# Design review: a minibinder against a Bacteroidota protein

The target is a putative restriction endonuclease domain-containing protein from Bacteroidota.

Target sequence: MATQTLTSLADYFSLLHQSGTKLEYNAGEIVAMAGAQPAHNIIISNVTYRLMDCLMQKGCVLFNSDQLIKIEDCDKYTFPDLVIVCGKPVYEKNAYGLNALLNPEIIVEVLSESTASYDRTEKFDCYRTLPSFREYILISSDKKRVDVHKKLNESEWLTHIYTGKEEYVAIDDCAILLENLYYAVDFPTP

Starting binder sequence: LKEEIKRLEKRFFELIREKGNYQYTLNTYRNAKKNMKDDKLFIILLKVFIKQLEKEIEEQRRR

Folding the sequences together gives this model.
């Protein structure tokens, strides 16, 4: 079967609007999002709860997975699991009135087996093209592990890997006990 | 266009039966079919769903 032609951005926005389905755009390729598993959903709830008070005290806004973001340099539109903006959010509206966020500062992704390599490499490369982007948090859903990447300057990023149940994960200097991120999470068996 | 839609729908439902845990994906398809009036766009969407299902089935086989 011959390779399909690339889809225009206009067709992507039309499809997103008409279908009522969350779809991502990746330089002409349209990608469906898989249904989230219970572990993924519980982790997101735990993170949101543990971060909210600290973020509010800092004047930050937390967006759930329904907020589209635009990454111009990668020709990409995506729905991260959580997005945090501590400055003023900036949006670009499409022809159907949907707002894409332009200035995410902190992005949290809960990894699945199928997405882990992409989220750790190509997606991170795309996010790093955003001038506002300064922290990337990868939360494993099949074991207790959190990778935190913090921007030090334009050429350097610091990575900290948290695996100990008594360790505190720092997200925008908000401390969350690793064990609490995984409250009520059942890990899939190998 | 209508013939291609039927072919793609046949493939989609074959994959749904093979996957086994299909309620989210099937509900997503049903919502899209109800809302979509442009056959060319619907063909694109069906291809996207098929590609996602094939990926998920391959992952299940590895486990």
């Amino acid at each position: 079967m011959a390779t399909q032609t690339l889809t225009s951005l206009a067709d992507y926005f039309s499809l997103l609007h008409q279908s009522g389905t969350k779809l991502e755009y990746n330089a002409g390729e349209i990608v469906a999002m898989a249904g989230a598993q219970p572990a993924h959903n519980i982790i997101i709830s735990n993170v949101t709860y543990r971060l909210m008070d600290c973020l509010m005290q800092k004047g930050c806004v937390l967006f759930n997975s329904d907020q589209l973001i635009k990454i111009e340099d990668c020709d990409k539109y995506t729905f991260p699991d959580l997005v945090i903006v501590c400055g003023k959010p900036v949006y670009e509206k499409n022809a159907y009135g949907l707002n894409a966020l332009l200035n995410p500062e902190i992005i949290v992704e809960v990894l699945s087996e199928s997405t882990a390599s992409y989220d750790r490499t190509e997606k991170f490369d795309c996010y790093r093209t955003l001038p506002s982007f300064r922290e990337y948090i990868l939360i494993s859903s099949d074991k207790k592990r959190v990778d935190v990447h913090k921007k030090l300057n334009e050429s350097e990023w610091l990575t900290h890997i948290y695996t100990g149940k008594e360790e505190y994960v720092a997200i925008d200097d908000c401390a969350i006990l690793l064990e609490n991120l995984y409250y009520a999470v059942d890990f899939p068996t190998p | 266009l209508k013939e291609e839609i039927k072919r793609l729908e046949k493939r989609f439902f074959e994959l749904i039966r093979e996957k086994g845990n299909y309620q989210y994906t099937l509900n997503t398809y049903r919502n899209a079919k109800k809302n979509m009036k442009d056959d060319k766009l619907f063909i694109i969407l069906l291809k996207v769903f098929i590609k996602q299902l094939e990926k998920e089935i391959e992952e299940q086989r590895r486990r």

Nothing here was measured experimentally: all structures and binding effects are computational predictions.

## The binder's second helix and the interface edges

Once Asn35Gly and Glu56Gln are made, the binder is predicted to grip the target about as tightly as the starting design does. Binder Asn35, in the second helix, only grazes target Gln18 and Ser19, and glycine gives up that touch. Binder position 56 brushes target Ala34 with either side chain. Elsewhere, binder Leu41 gains contact with target Ser14, while binder Glu59 leaves target Ser114. The starting sequence remains the working design.

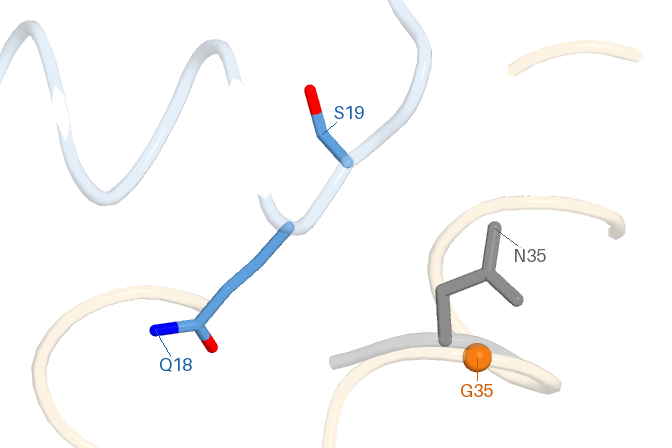
Asn35Gly is shown beside target Gln18 and Ser19, with the old side chain gray, the new residue orange and the target's residues blue. In every panel, a dashed line is a polar contact in that particular model; the discussion ignores those that don't recur across predictions.

Predicted binding with Tyr24Val and Lys47Glu worsens sharply. Binder Tyr24 lies against target Gly35, whereas binder Lys47 has no lasting partner. The variant cannot be placed reliably on the target, so its contacts are unknown. A short valine may fail to cover the backbone exposed at a glycine, though the charge reversal could also matter. Neither substitution is kept.

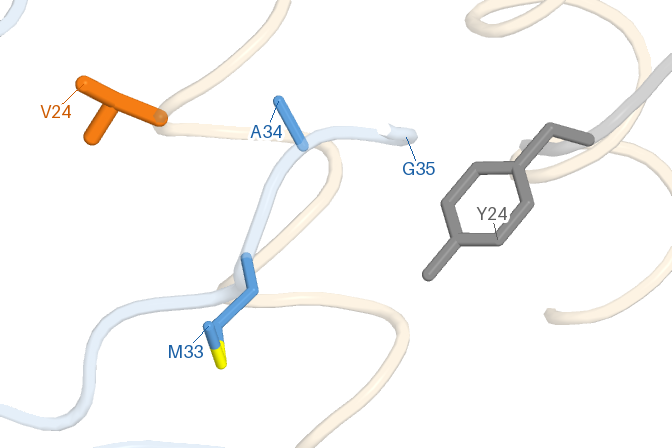
Tyr24Val is shown near target Met33, Ala34 and Gly35, with the variant laid onto the earlier design's pose.

## The third helix along the target's helix and strand

With Ile44Trp and Glu59Met in place, the binder is expected to underperform the working design. Binder Ile44 rests on target Leu15, and binder Glu59 on target Ser114, but no dependable arrangement emerges for the variant. Tryptophan may be too bulky beside Leu15, although its effect cannot be separated from that of the methionine. Both are dropped.

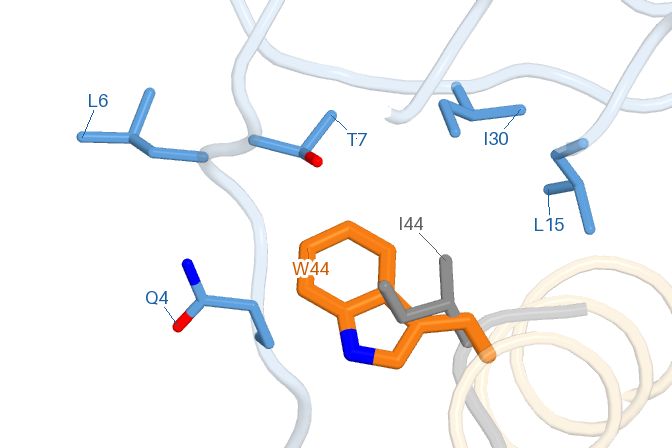
Ile44Trp is shown among target Gln4, Leu6, Thr7, Leu15 and Ile30.

Once Leu41Tyr and Gln52Asp are made, the modelled grip is looser than the working design's. Binder Leu41 touches target Asp11 and Leu15; tyrosine hydrogen-bonds to Asp11 and touches target Ser14, but leaves Leu15. At binder position 52, packing against target Ala32 gives way to a hydrogen bond with its backbone. The new bonds may not repay the lost packing and the cost of taking polar groups out of water. The pair is set aside.

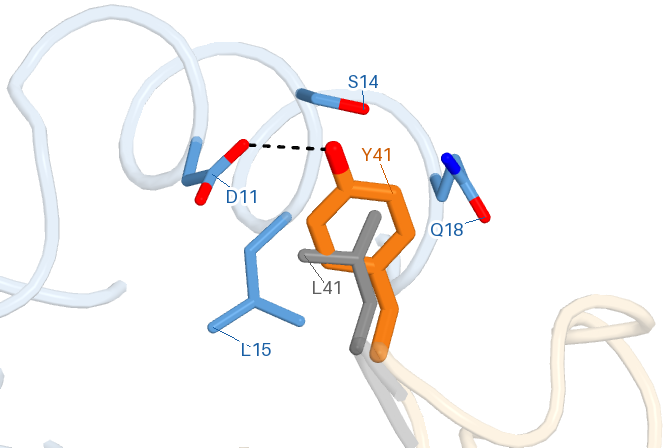
Leu41Tyr is shown with target Asp11, Ser14, Leu15 and Gln18.

Computed binding with Arg7Trp and Val48Glu worsens. Binder Arg7, in the first helix, has no regular target contact, while binder Val48 nestles against target Ile30, Val31 and Ala32. The variant's placement is uncertain. A charge on that nonpolar patch is the likelier cause, although the pairing leaves this unproven. The working design is unchanged.

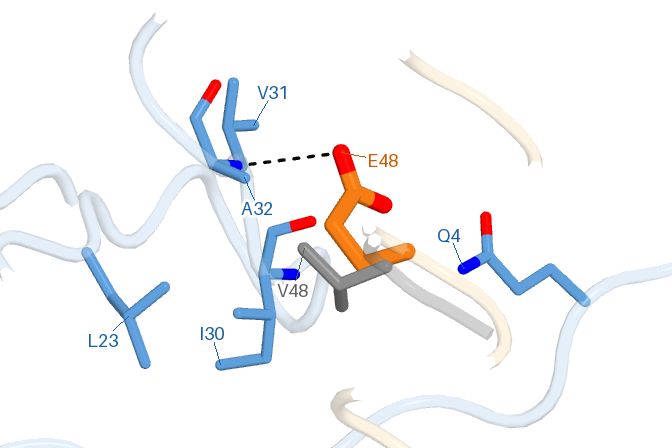
Val48Glu is shown facing target Leu23, Ile30, Val31 and Ala32.

## Around target Gln18 to Thr21

With Thr28Asn and Asn35Val in place, the binder is predicted to outperform the working design. Both sit in its second helix. Asn28 leans on target Thr21 as threonine did, and Val35 skims target Gln18 while losing asparagine's faint touch on target Ser19. These small differences do not explain the gain. Both substitutions are carried forward.

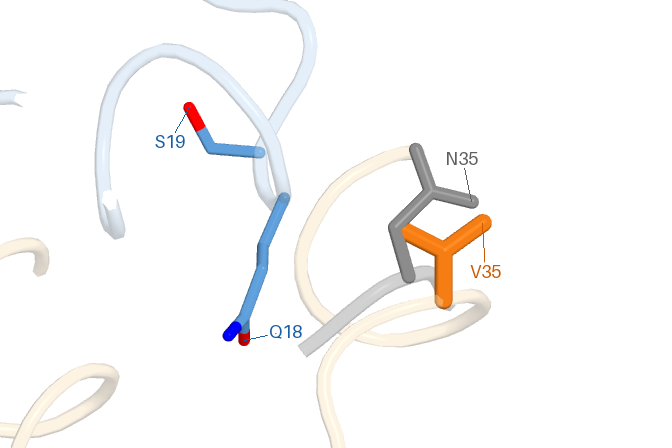
Asn35Val is shown next to target Gln18 and Ser19.

## The third helix's nonpolar face and its flanks

Once Val48Asp and Lys55Trp are made, the binder is expected to hold the target far more loosely than the working design does. Binder Lys55 has no stable partner, whereas Val48 covers target Ile30, Val31 and Ala32. The variant yields no trustworthy complex. As with glutamate, burying a carboxylate is a plausible penalty, and aspartate also suits helices poorly. Neither substitution is retained.

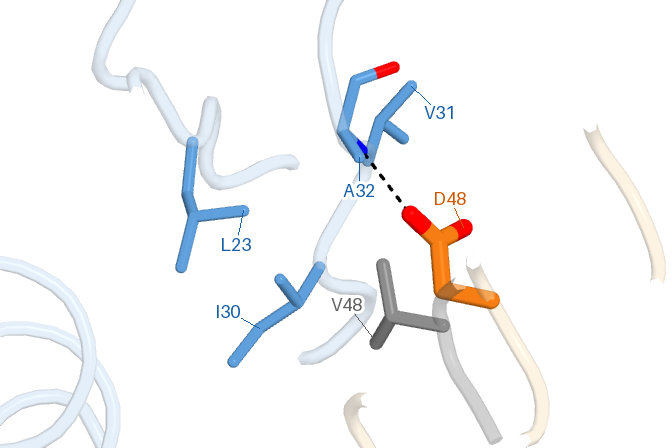
Val48Asp is shown with target Leu23, Ile30, Val31 and Ala32.

Modelled binding with Leu45Lys and Glu56Val worsens greatly. In the working design, binder Leu45 sits against target Leu15 and Leu23, while binder Glu56 only just reaches target Ala34. The new contacts cannot be assigned with confidence. Putting a charged lysine between those leucines probably costs more than altering the marginal contact. Both substitutions are discarded.

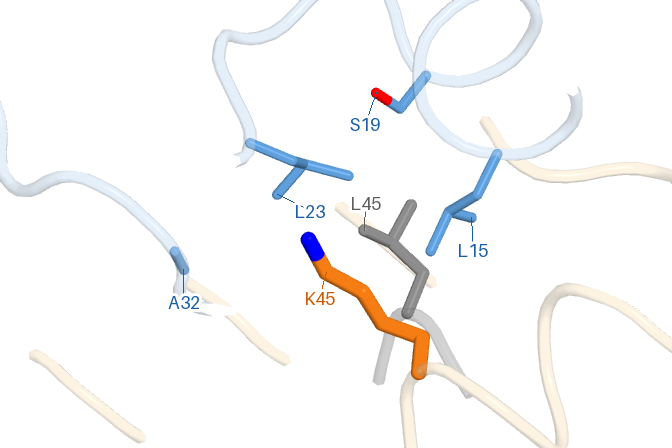
Leu45Lys is shown among target Leu15, Ser19, Leu23 and Ala32.

With Lys40Arg and Glu56Gln in place, the binder outperforms the working design in the predictions. Binder Lys40 has no persistent contact, but arginine forms a salt bridge with target Asp11, and its broad guanidinium group is well suited to a carboxylate. Binder Gln56 loses the light touch on target Ala34. The bridge is the more evident explanation, though neither substitution is tested alone. Both join the working design.

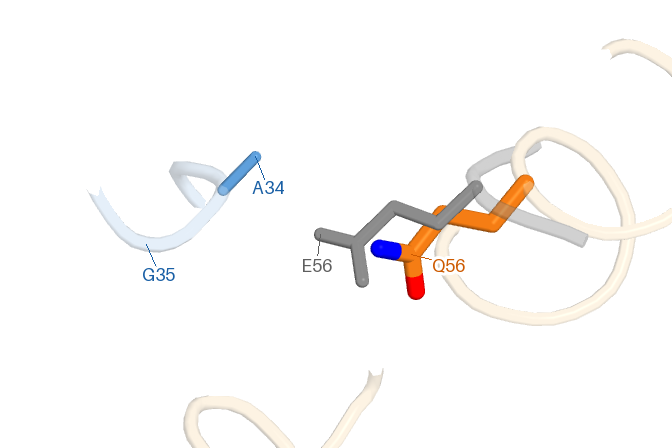
Glu56Gln is shown near target Ala34 and Gly35.

Once Arg40Leu and Val48Trp are made, the predicted grip is far looser than the working design's. Binder Leu40 cannot keep the salt bridge to target Asp11. Binder Trp48 touches only Ile30 of the target patch that valine covered, and the binder sits differently on the target. The lost bridge and the added bulk may both contribute, and neither substitution is kept.

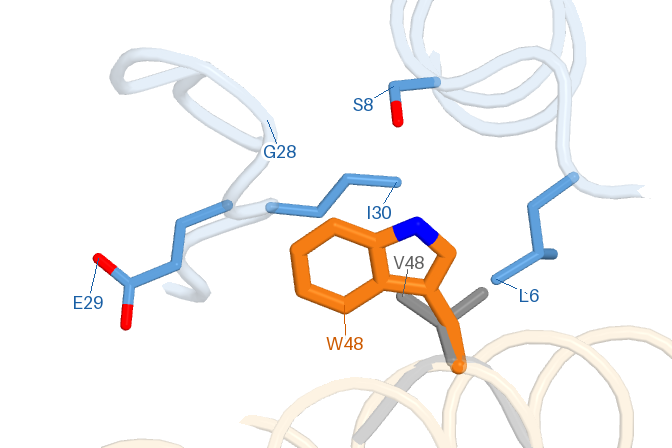
Val48Trp is shown near target Leu6, Ser8, Gly28, Glu29 and Ile30, with the old binder laid onto the new pose.

## The target's Ile30 to Gly35 stretch and the binder's loops

Predicted binding with Tyr22Asp and Gln52Phe improves. Binder position 22, in a loop, makes no sustained target contact before or after. In the third helix, Gln52 meets only target Ala32, whereas phenylalanine spreads across target Ala32, Met33 and Ala34. A flat ring on this nonpolar stretch plausibly accounts for the gain, though an indirect effect of Asp22 is possible. Both enter the working design.

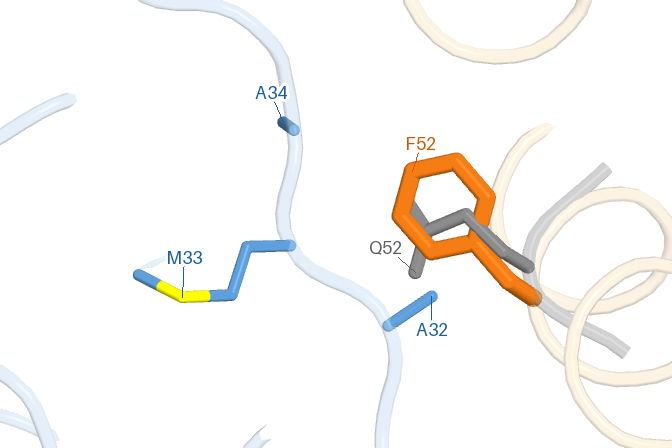
Gln52Phe is shown against target Ala32, Met33 and Ala34.

With Tyr24Trp and Val48Trp in place, the binder is computed to fall far short of the working design. Binder Trp24 adds target Met33 to tyrosine's contacts with Ala34 and Gly35. Binder Trp48 keeps valine's partners and hydrogen-bonds to the backbone of target Ile30. However, binder Phe49 loses target Thr21, binder Phe52 loses target Met33, and binder Asn28 trades packing against Thr21 for a hydrogen bond. The larger rings may gain contacts at the expense of their neighbours' fit. The pair is dropped.

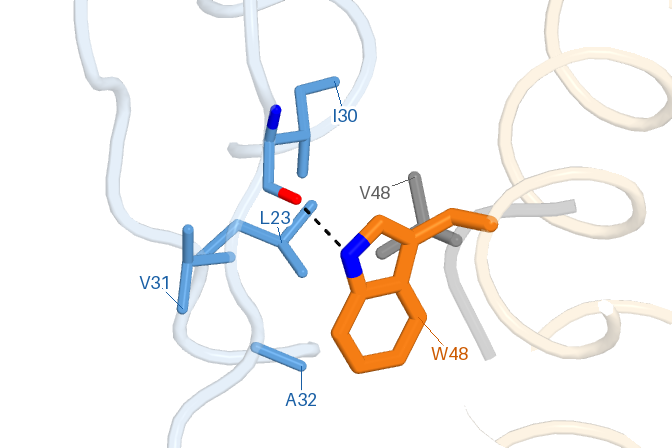
Val48Trp is shown beside target Leu23, Ile30, Val31 and Ala32.

Once Met36Tyr and Phe52Trp are made, the binder is expected to grip far more loosely than the working design does. Binder Met36, in a loop, lies on target Leu15, Gln18 and Ser19. Tyrosine retains these and adds a hydrogen bond to the Leu15 backbone. Binder Trp52 keeps target Ala32 and Ala34 but loses Met33. Bulkier side chains may fit less well, though the contacts hardly explain so large a decline. Met36 and Phe52 stay.

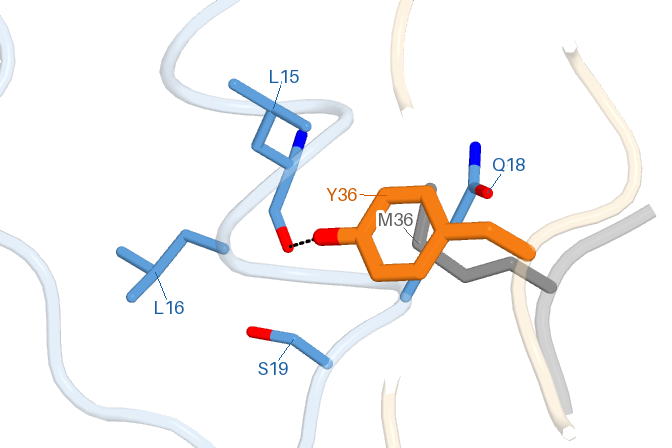
Met36Tyr is shown with target Leu15, Leu16, Gln18 and Ser19.

## The polar rim

Computed binding with Glu4Lys and Lys47Ala holds. Binder position 4 does not engage the target with either charge, and alanine at binder position 47 removes only a glancing contact with target Gln4. Neither original side chain appears to contribute much. The working design stays as it is.

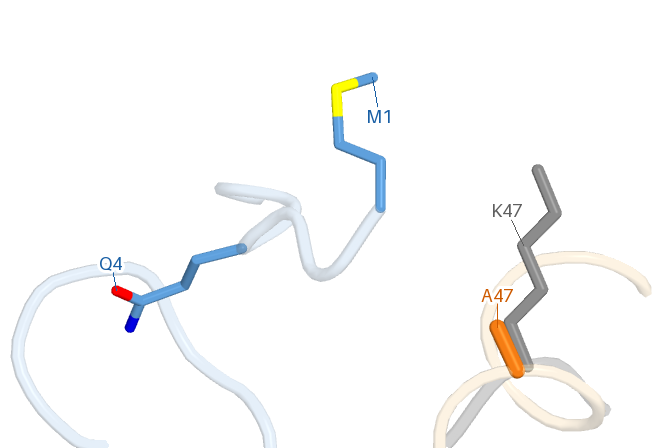
Lys47Ala is shown near target Met1 and Gln4.

With Asn28Thr and Ala32Asn in place, the binder is predicted to underperform the working design. Restored binder Thr28 still touches target Thr21. Binder Ala32 scarcely reaches target Ser19, whereas asparagine presses against it and hydrogen-bonds to Thr21. Meanwhile, binder Asn31 loses its hydrogen bond to the Ser19 backbone, and binder Leu41 and Ile44 both leave target Leu15, with Ile44 picking up target Asp11. The larger residue at 32 may nudge the binder off Leu15, but the reversion could also contribute. Neither is adopted.

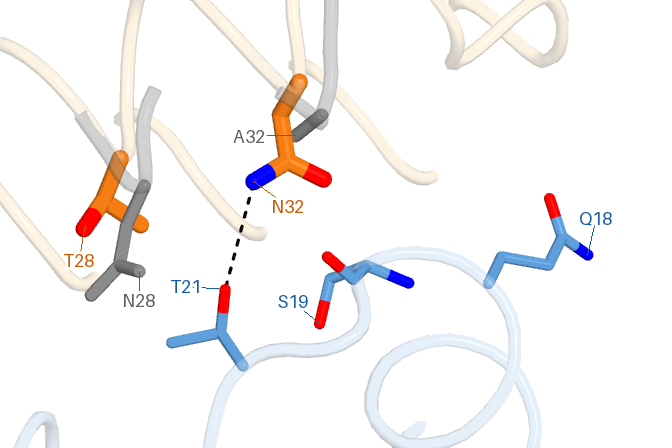
Ala32Asn and Asn28Thr are shown with target Gln18, Ser19 and Thr21.

Once Glu4Ala and Lys51Glu are made, the modelled grip is about as tight as the working design's. Binder position 4 again has no target partner. Binder Lys51 forms a salt bridge with target Glu29, and glutamate puts a like charge there instead. The contacts alone would suggest a penalty, so this pairing may matter little, perhaps because water screens it. The working design is retained.

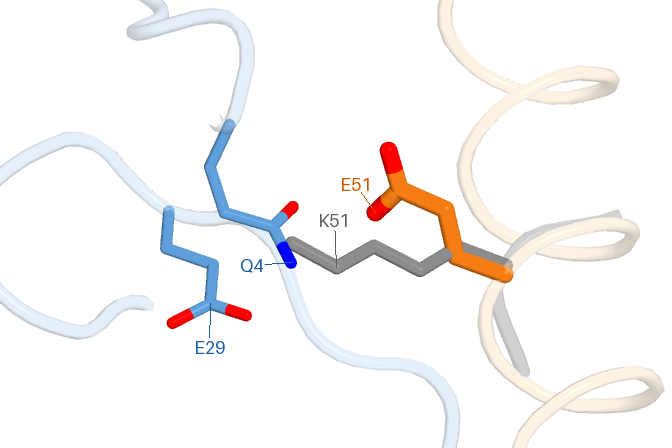
Lys51Glu is shown beside target Gln4 and Glu29.

## The whole interface

The best design overall carries Tyr22Asp, Thr28Asn, Asn35Val, Lys40Arg, Gln52Phe and Glu56Gln. It is predicted to bind far better than the starting design, and its interface is modelled with confidence.

Final binder sequence: LKEEIKRLEKRFFELIREKGNDQYTLNNYRNAKKVMKDDRLFIILLKVFIKFLEKQIEEQRRR

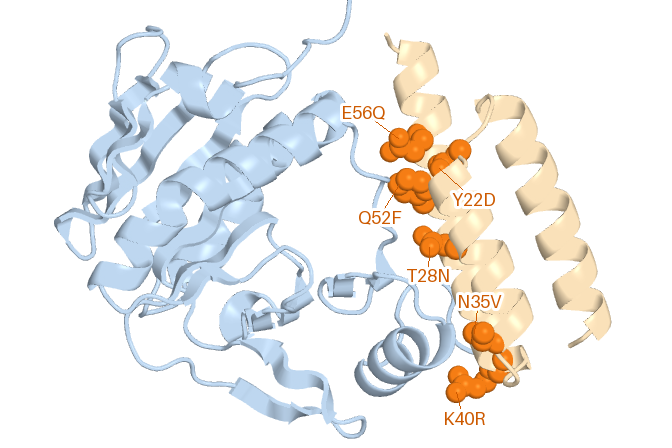
The final complex is shown with the target pale blue, the binder pale orange and the side chains that differ from the start as orange spheres.

The predictions favor a closely fitted nonpolar face on the binder's third helix, although the paired substitutions make each position's role an inference. Binder Leu41 and Ile44 cover target Leu15, binder Leu45 meets target Leu23, and compact Val48 fits target Ile30, Val31 and Ala32. Binder Phe49 touches target Thr21 and Ala32, while the rings of binder Phe52 and Tyr24 lie along the target loop from Ala32 to Gly35.

Around this face, the favored binder has flexible Met36 against target Leu15, Gln18 and Ser19, and Arg40 paired with target Asp11. It keeps position 32 small, with Asn28 on target Thr21 and Asn31 bonded to the backbone of target Ser19. Binder Arg63 forms a salt bridge with target Glu113, but its importance is untested. Binder positions 4 and 51 appear tolerant, and 47 accepts alanine.

The predictions argue against charges at binder positions 45 and 48, tryptophan at 44, 48 or 52, and tyrosine at 36 or 41, and they give no support to replacing Tyr24. On this target, they favor preserving snug nonpolar packing over adding bulk or hydrogen bonds that disturb it.